# Nanobody recognition of bacterial CutA1

The target was CutA1, a bacterial divalent ion tolerance protein. Its binding site combined a helical surface, bearing both charged and nonpolar side chains, with a neighbouring β-strand.

Target sequence: MSMAFVYITTRDREEAARIARVLLQERLVACVNVLGEVDSYFSWQGQVQNEGEVVCFAKTRETLVPEVTETVQNIHSYSCPCVVALPIAGGNPEFLAWIEDSTRNPGPSQEPKEYL

Starting nanobody: EVQLVESGGGVVQPGGSLRLSCAASGFTISDNALYWYRQAAGIERELIASIDSSGHTYYVKSVKGRFTISRDNSENTMYLQMNSLRAEDTGLYYCAKDKFDYGDGTTYSGDFEDYWGQGTLVTVSS

Backbone model:
């Protein structure tokens, strides 16, 4: 079973906590690390912006990444949130097994829960 | 001491309304994210709504459009207005606040460390 980190940025720590609670409640991820605030620089409407954000990593099965992505998109305050996955090439087999045991199995396609 | 006390539960007919209260002490509600959970018999508690310190709200699909969170900062109290109640809304309703003081490096896994109230029972039946 292949595992993945999902890199997520949020507006603030409260949003990160809310997203973590939803993802864990749905058993879409095994855990979420909320790392802290970063300065983000990006172009918006032709202007370079600098804003604070919060960085999170979620750990899950690679096969659940689409459902994680959809769920985060539905509940995130941004219209185009950063939700991107990095495959885990390997590691501690007991930890990787724990990710599998802590997440739901990929099931038949179904619509994600709608969150507002 | 942080305390959360729910009230306002009761028996109501389908289609009816109730307003739940969550009286908080030991912290300022306007500085904190707060959560409403419910627990039906035989099911784990589920998050149904939240309000953050900026006043942004979140609702699960099953209650969106029917339930509204609000707060009265002068009374340090959060409310859940529940309209168009259905039989499946029956359960024990809790408010919650994160126990963690959010610092760098917080990890969320499994059960959350929260302050919880005792719950208030809502029964929707004819």
């Amino acid at each position: 079973m292949s595992m993945a980190f999902v890199y997520i940025t949020t507006r603030d720590r409260e949003e990160a906590a809310r997203i973590a609670r939803v993802l864990l409640q749905e058993r879409l991820v095994a855990c979420v690390n909320v790392l802290g605030e970063v300065d983000s620089y990006f172009s918006w409407q032709g202007q370079v912006q600098n804003e604070g954000e919060v960085v999170c990593f979620a750990k899950t099965r690679e096969t659940l990444v689409p459902e994680v992505t959809e769920t985060v998109q539905n509940i995130h305050s941004y219209s185009c949130p950063c939700v991107v996955a990095l495959p885990i090439a390997g590691g501690n087999p007991e930890f990787l097994a724990w990710i599998e045991d802590s997440t739901r199995n990929p099931g038949p396609s179904q619509e994600p829960k709608e969150y507002l | 001491e942080v305390q959360l006390v729910e009230s306002g539960g009761g028996v109501v007919q389908p289609g009816g309304s109730l307003r739940l209260s969550c009286a908080a002490s030991g912290f300022t509600i306007s500085d904190n994210a707060l959560y409403w959970y419910r627990q039906a018999a035989g099911i784990e508690r589920e998050l149904i709504a939240s309000i953050d310190s900026s006043g942004h709200t979140y609702y699960v699909k099953s209650v969106k459009g029917r339930f509204t969170i609000s707060r009265d900062n002068s009374e340090n109290t959060m409310y859940l207005q529940m309209n168009s109640l259905r039989a499946e809304d029956t359960g024990l309703y809790y408010c919650a606040k994160d126990k963690f003081d959010y610092g760098d490096g917080t990890t969320y896994s499994g059960d959350f460390e929260d302050y919880w109230g005792q719950g208030t029972l809502v029964t929707v039946s004819s």

Residues are numbered sequentially along each chain, not by an antibody convention. The target's helix presented R13, E14, R18 and R21, and its strand included A30 to L35. The nanobody met them with its three binding loops (CDR1, CDR2 and CDR3) and part of its framework.

All structures and binding effects described here were computed, not measured. Each variant was made from, and compared with, the parent sequence, meaning the best nanobody up to that point.

## S50K+Y58I+F112T

This variant was predicted to bind far worse and was discarded. In CDR2, S50 had grazed target R18, while Y58 had rested on target R18, V22, I75, Y115 and L116. In CDR3, F112 had covered target R21 and L24. Removing aromatic surface or placing lysine near arginine could have been costly, but the model found no reliable binding arrangement to inspect.

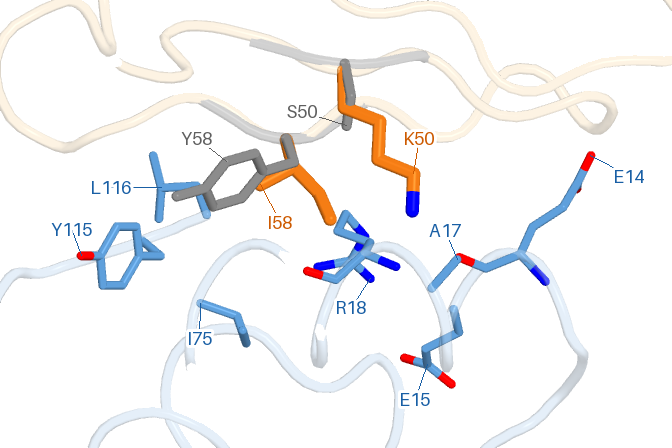
Y58I and S50K overlaid on the parent pose near target R18 and I75, with old side chains gray, new ones orange and target residues blue. These views use one predicted model apiece and draw its polar contacts as dashes; the discussion ignores those that don't recur across predictions.

## G103M+F112I+D114K

These CDR3 mutations were predicted to destabilize the complex severely and were dropped. G103 had only brushed target R13, whereas F112 had lain against target R21 and L24, and D114 had formed a salt bridge with that same R21. Reversing the charge beside an arginine plausibly caused repulsion, although the variant could not be placed with confidence.

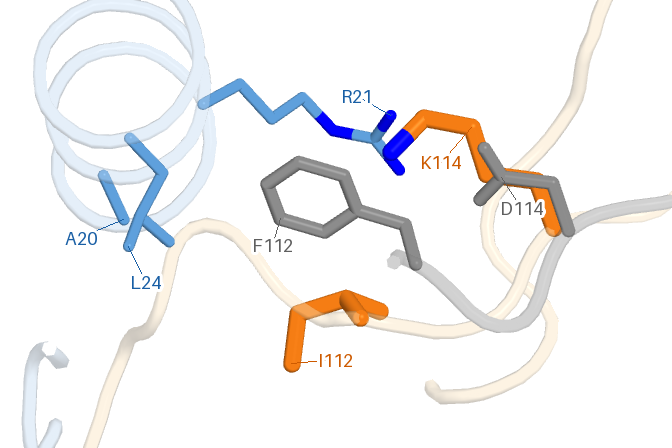
F112I and D114K overlaid on the parent pose beside target A20, R21 and L24.

## G105S

G105S was predicted to bind better and became the parent sequence. The CDR3 glycine had made a backbone-to-backbone hydrogen bond with target V34; serine instead rested against target L35. Binder D104 gained a backbone hydrogen bond to target R13, while binder K64 left target L116. A residue less flexible than glycine may have settled the loop along the strand.

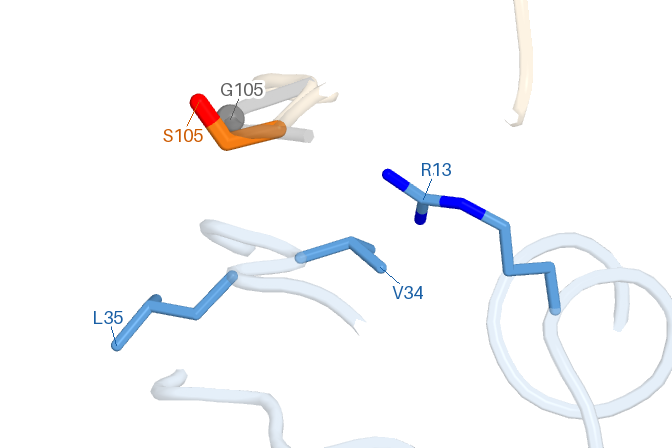
G105S beside target R13, V34 and L35.

## H56Y

H56Y was predicted to stabilize the complex and was carried forward. The CDR2 histidine had lacked a lasting contact, but tyrosine lay against target R18. An aromatic ring suits the long chain and flat guanidinium group of arginine, which probably explained the gain.

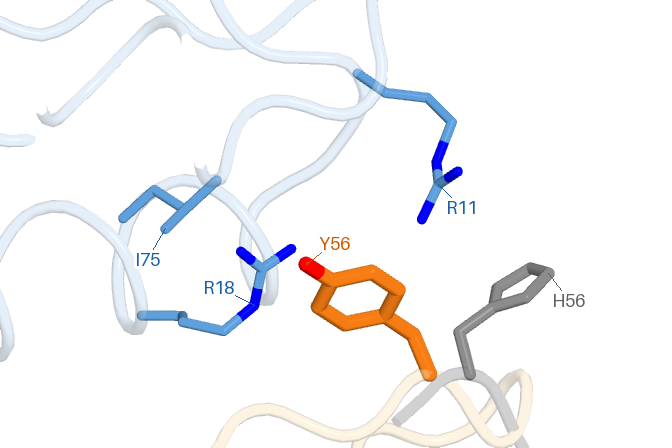
H56Y with target R11, R18 and I75.

## Y35I+T107M+D114Y

By the model, this variant was much less likely to bind, and it was rejected. I35 in CDR1 still touched target R21 but lacked tyrosine's hydrogen bond, and Y114 kept only a glancing contact in place of a salt bridge. Binder Y37 and D98 also lost their bonds to that arginine, and binder Y58 left target R18. M107 in CDR3 traded a hydrogen bond to target N33 for contact with target C31. Dismantling the polar network around target R21 seemed the likeliest cause, though no mutation was tested alone.

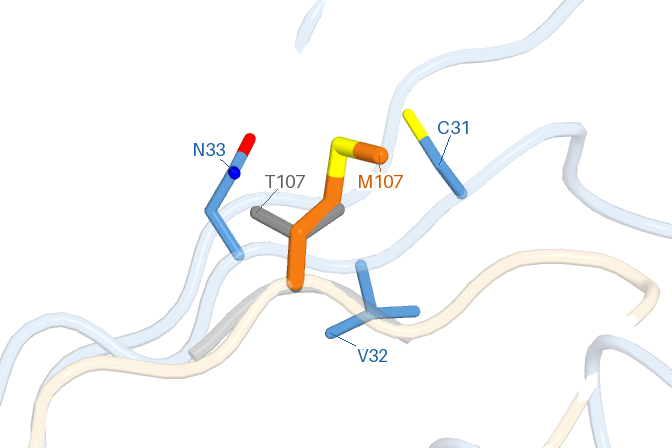
T107M beside target C31, V32 and N33.

## F100V

F100V left predicted binding essentially unchanged and was not retained. Both phenylalanine and valine merely skimmed target R13, suggesting that this CDR3 ring contributed little.

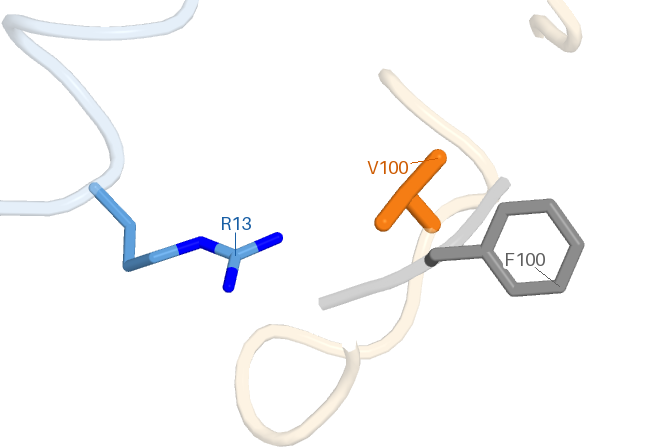
F100V near target R13.

## S105P+T106V+S109T

This CDR3 variant was predicted to bind about as well as the parent sequence, which stayed in place. P105 preserved the contact with target L35. V106 kept the backbone hydrogen bond to target V34, which needs no side-chain hydroxyl, and also leaned against that residue. T109 remained peripheral, and a new contact between binder Y102 and target E14 brought no evident benefit.

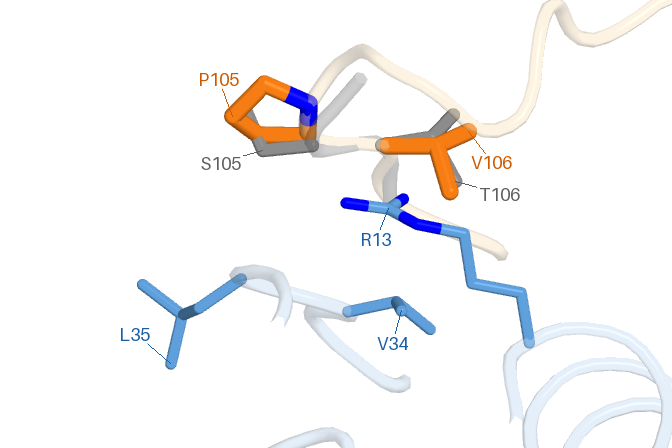
T106V and S105P with target R13, V34 and L35.

## D104E

D104E had no appreciable effect on predicted stability and was set aside. The longer acid retained this CDR3 position's charge and its backbone hydrogen bond to target R13, probably explaining the tolerance.

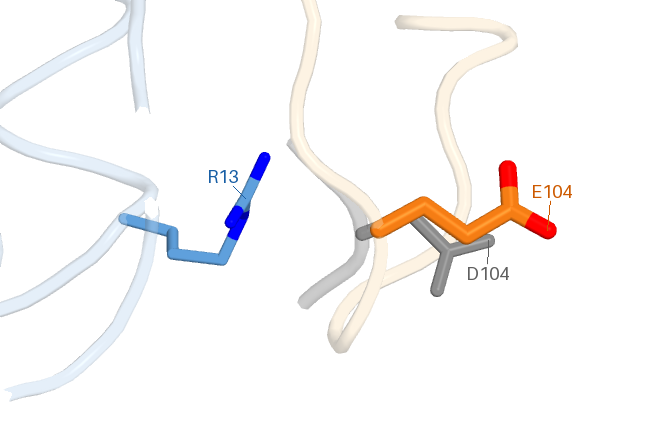
D104E beside target R13.

## S54Q+T107W+Y108I

This combination was predicted to bind worse and was dropped. Y108 in CDR3 had covered target A17, A20 and V34 and hydrogen-bonded to target R13 and the V32 backbone; isoleucine held no persistent contact. W107 lost the bond to target N33, and binder S105 and T106 lost contacts with the strand. A new hydrogen bond from Q54 in CDR2 to target D12 apparently could not offset the loosening of CDR3.

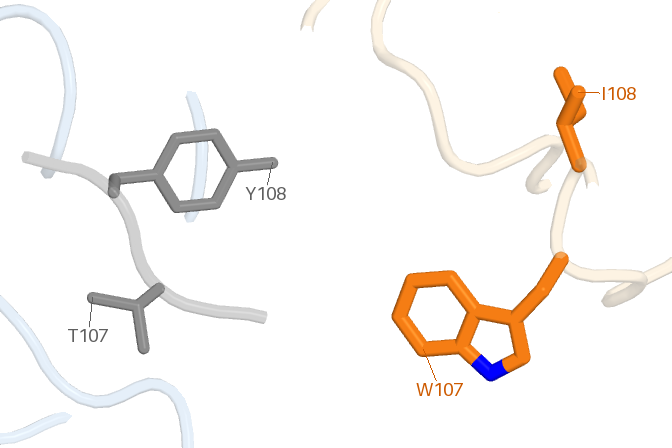
Y108I and T107W, with the parent nanobody overlaid on the new pose.

## A33L+Y35H+D52L

These mutations made binding far less likely in the model, and none was kept. A33 in CDR1 and D52 in CDR2 had both pressed against target E14, and Y35 had hydrogen-bonded to target R21. No dependable pose emerged, so crowding near the glutamate and weaker bonding to the arginine remained conjectures.

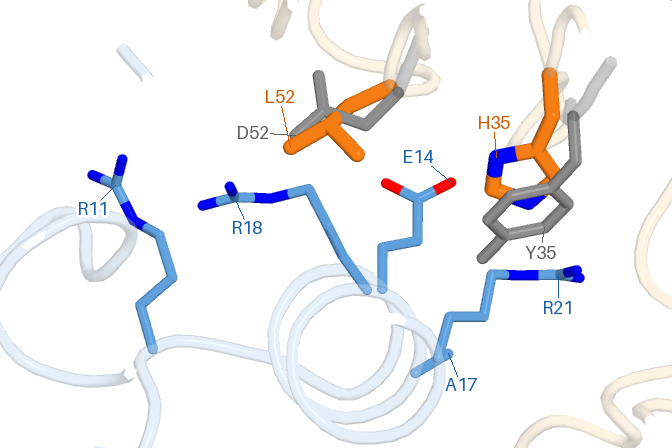
D52L and Y35H with target E14, R18 and R21.

## N32H+Y56Q+F112V

The model predicted a less stable complex for this variant, so the parent sequence stood. Position 32 in CDR1 stayed at the fringe of target E14. Q56 gave up tyrosine's contact with target R18, and V112 reached target R21 but no longer L24. The result agreed with the earlier benefit of Y56, without isolating it.

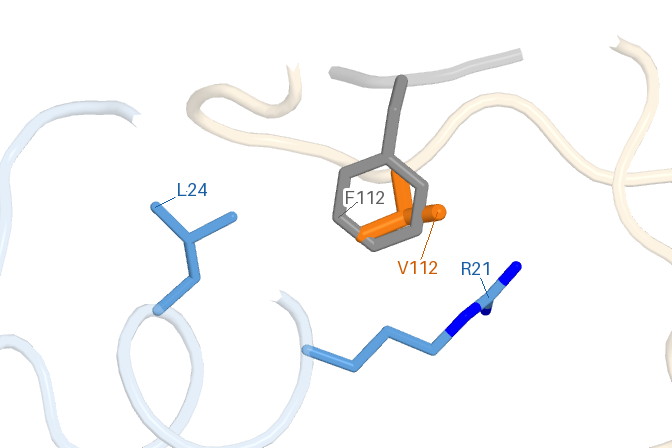
F112V beside target R21 and L24.

## D52E+F100V+S109T

This variant was predicted to bind better, and all three mutations entered the parent sequence. E52, one methylene longer than aspartate, reached target R18 and formed a salt bridge, despite lying near the like charges of target D12 and E14. V100 and T109 made only marginal contacts, while binder Y102 gained contact with target E14. The salt bridge was a plausible explanation, since F100V and S109T had appeared in neutral variants, but D52E was never tested alone.

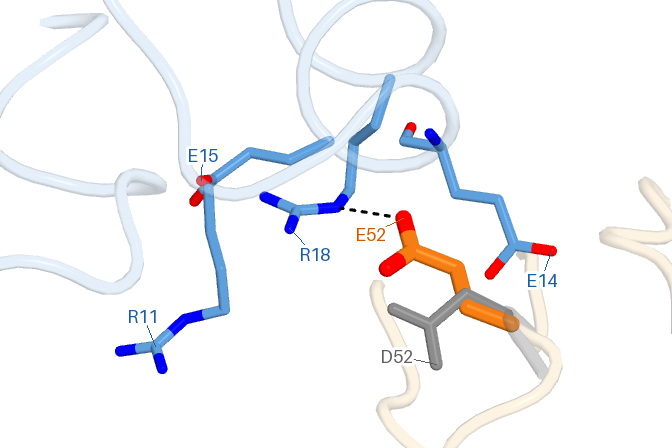
D52E among target R11, E14, E15 and R18.

## L34M+F112L+E113D

Predicted binding was about the same for this variant, which was not adopted. Binder positions 34 and 113 had no steady partner on the target before or after. L112 only grazed target R21 and lost target L24, suggesting that phenylalanine's fuller contact was dispensable here.

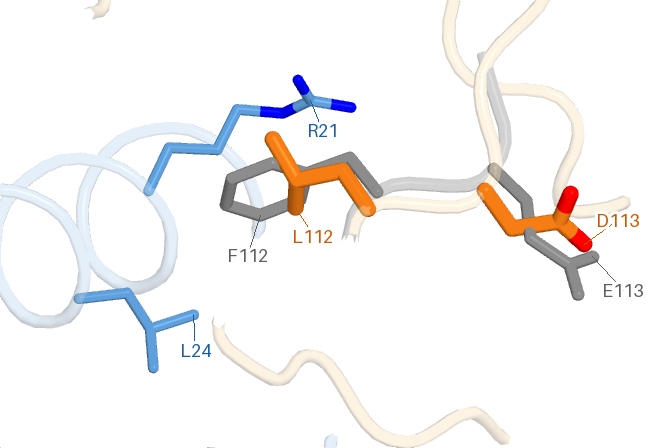
F112L and E113D near target R21 and L24.

## L34M

Alone, L34M was predicted neither to stabilize nor to destabilize the complex, and it was left out. Neither side chain at this CDR1 position engaged the target consistently.

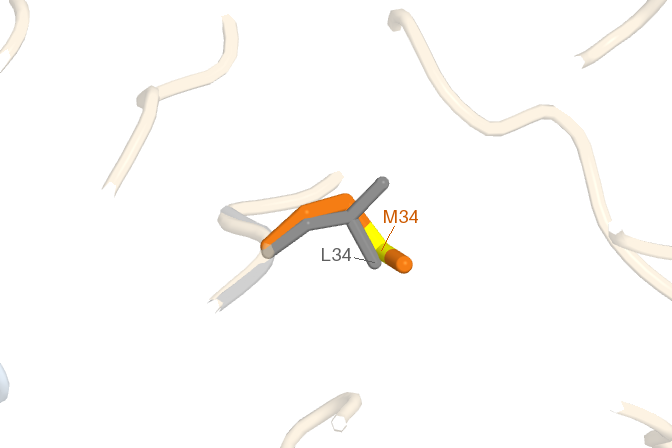
L34M, with no target residue close enough to be drawn.

## T106V

By the model, T106V was about as likely to bind as the parent sequence, which was retained. Valine, similar in shape to threonine, preserved both the packing and the backbone hydrogen bond with target V34, so the hydroxyl appeared unnecessary.

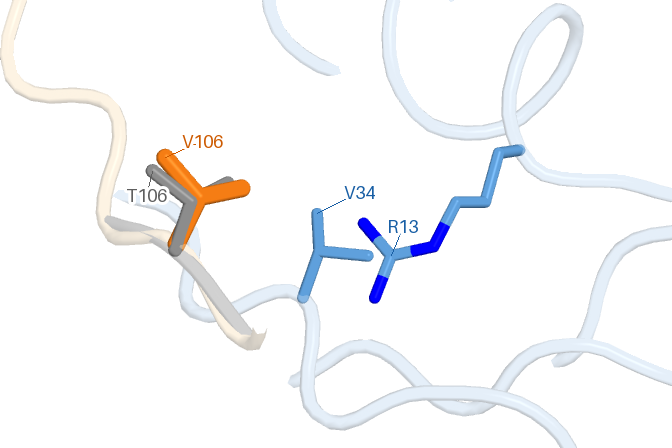
T106V with target R13 and V34.

## A33N

A33N was predicted to destabilize the complex greatly and was rejected. Alanine had fitted against target E14 and made a backbone hydrogen bond to it; asparagine hardly touched it. Binder S53 also lost its backbone bond to that glutamate, and binder Y58 left target R18 while gaining a hydrogen bond to target E26. The larger side chain probably disrupted a close fit, with effects spreading into CDR2.

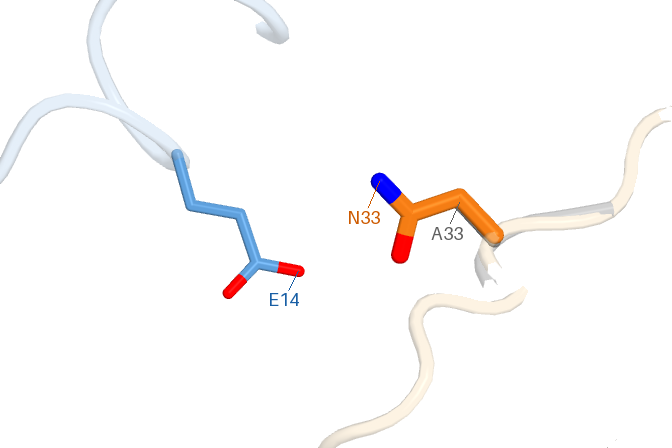
A33N near target E14, with the parent nanobody overlaid on the new pose.

## G103Y

G103Y was predicted to bind much like the parent sequence and was not kept. Tyrosine made fuller contact with target R13 than glycine had, but binder T106 stopped packing against target V34. The two changes may have cancelled.

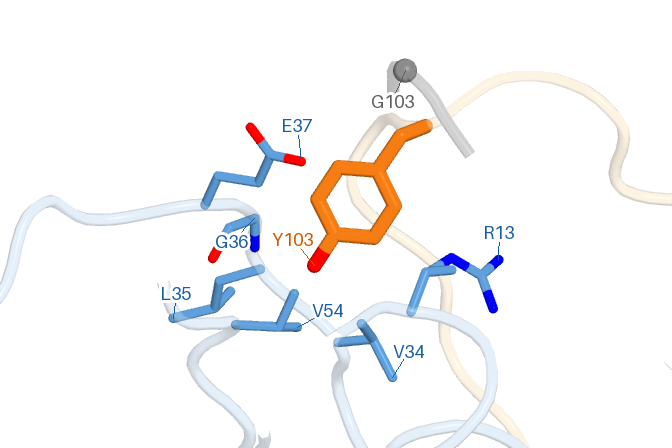
G103Y with target R13, V34 and L35.

## V100W

V100W made little difference to predicted binding, and valine stayed. The faint contact with target R13 disappeared, consistent with a position that added little whatever its size.

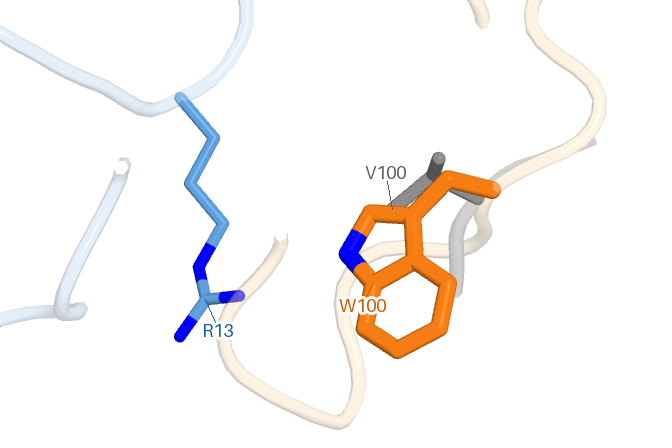
V100W near target R13.

## The resulting nanobody

The best design carried D52E+H56Y+F100V+G105S+S109T. It was predicted to bind far better than the starting nanobody, with a confidently modelled interface.

Final sequence: EVQLVESGGGVVQPGGSLRLSCAASGFTISDNALYWYRQAAGIERELIASIESSGYTYYVKSVKGRFTISRDNSENTMYLQMNSLRAEDTGLYYCAKDKVDYGDSTTYTGDFEDYWGQGTLVTVSS

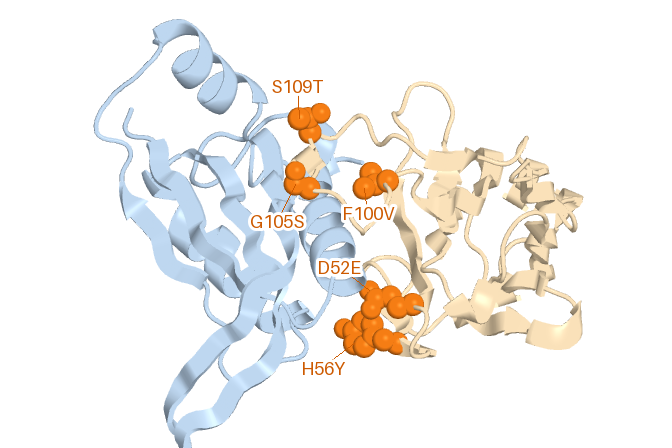
The final complex, with the target pale blue, the nanobody pale orange and side chains that differ from the start as orange spheres.

## What CutA1 wants from a binder

Along the helix, the predictions favored a small residue at binder position 33, where alanine and S53 held target E14. Around target R18, they favored aromatic Y56, which in the final model also hydrogen-bonded to the backbone of target I75, accompanied by Y58 and acidic E52. Target R21 was best served by hydroxyl groups from binder Y35 and Y37 and carboxylates from D98 and D114, although that evidence came from combined mutations.

Along the strand, the favored designs kept CDR3 close: serine or proline at 105 against target L35, threonine or valine at 106 paired with target V34, polar T107 at target N33, and aromatic Y108 spanning strand and helix. Binder positions 34, 100, 103 and 104 tolerated the single mutations tried, without predicted gain.

The predictions argued most directly against replacing binder A33 with a larger, polar residue. They also disfavored combinations that stripped polar partners from target R21, removed aromatic cover from target R18, or pulled CDR3 off the strand.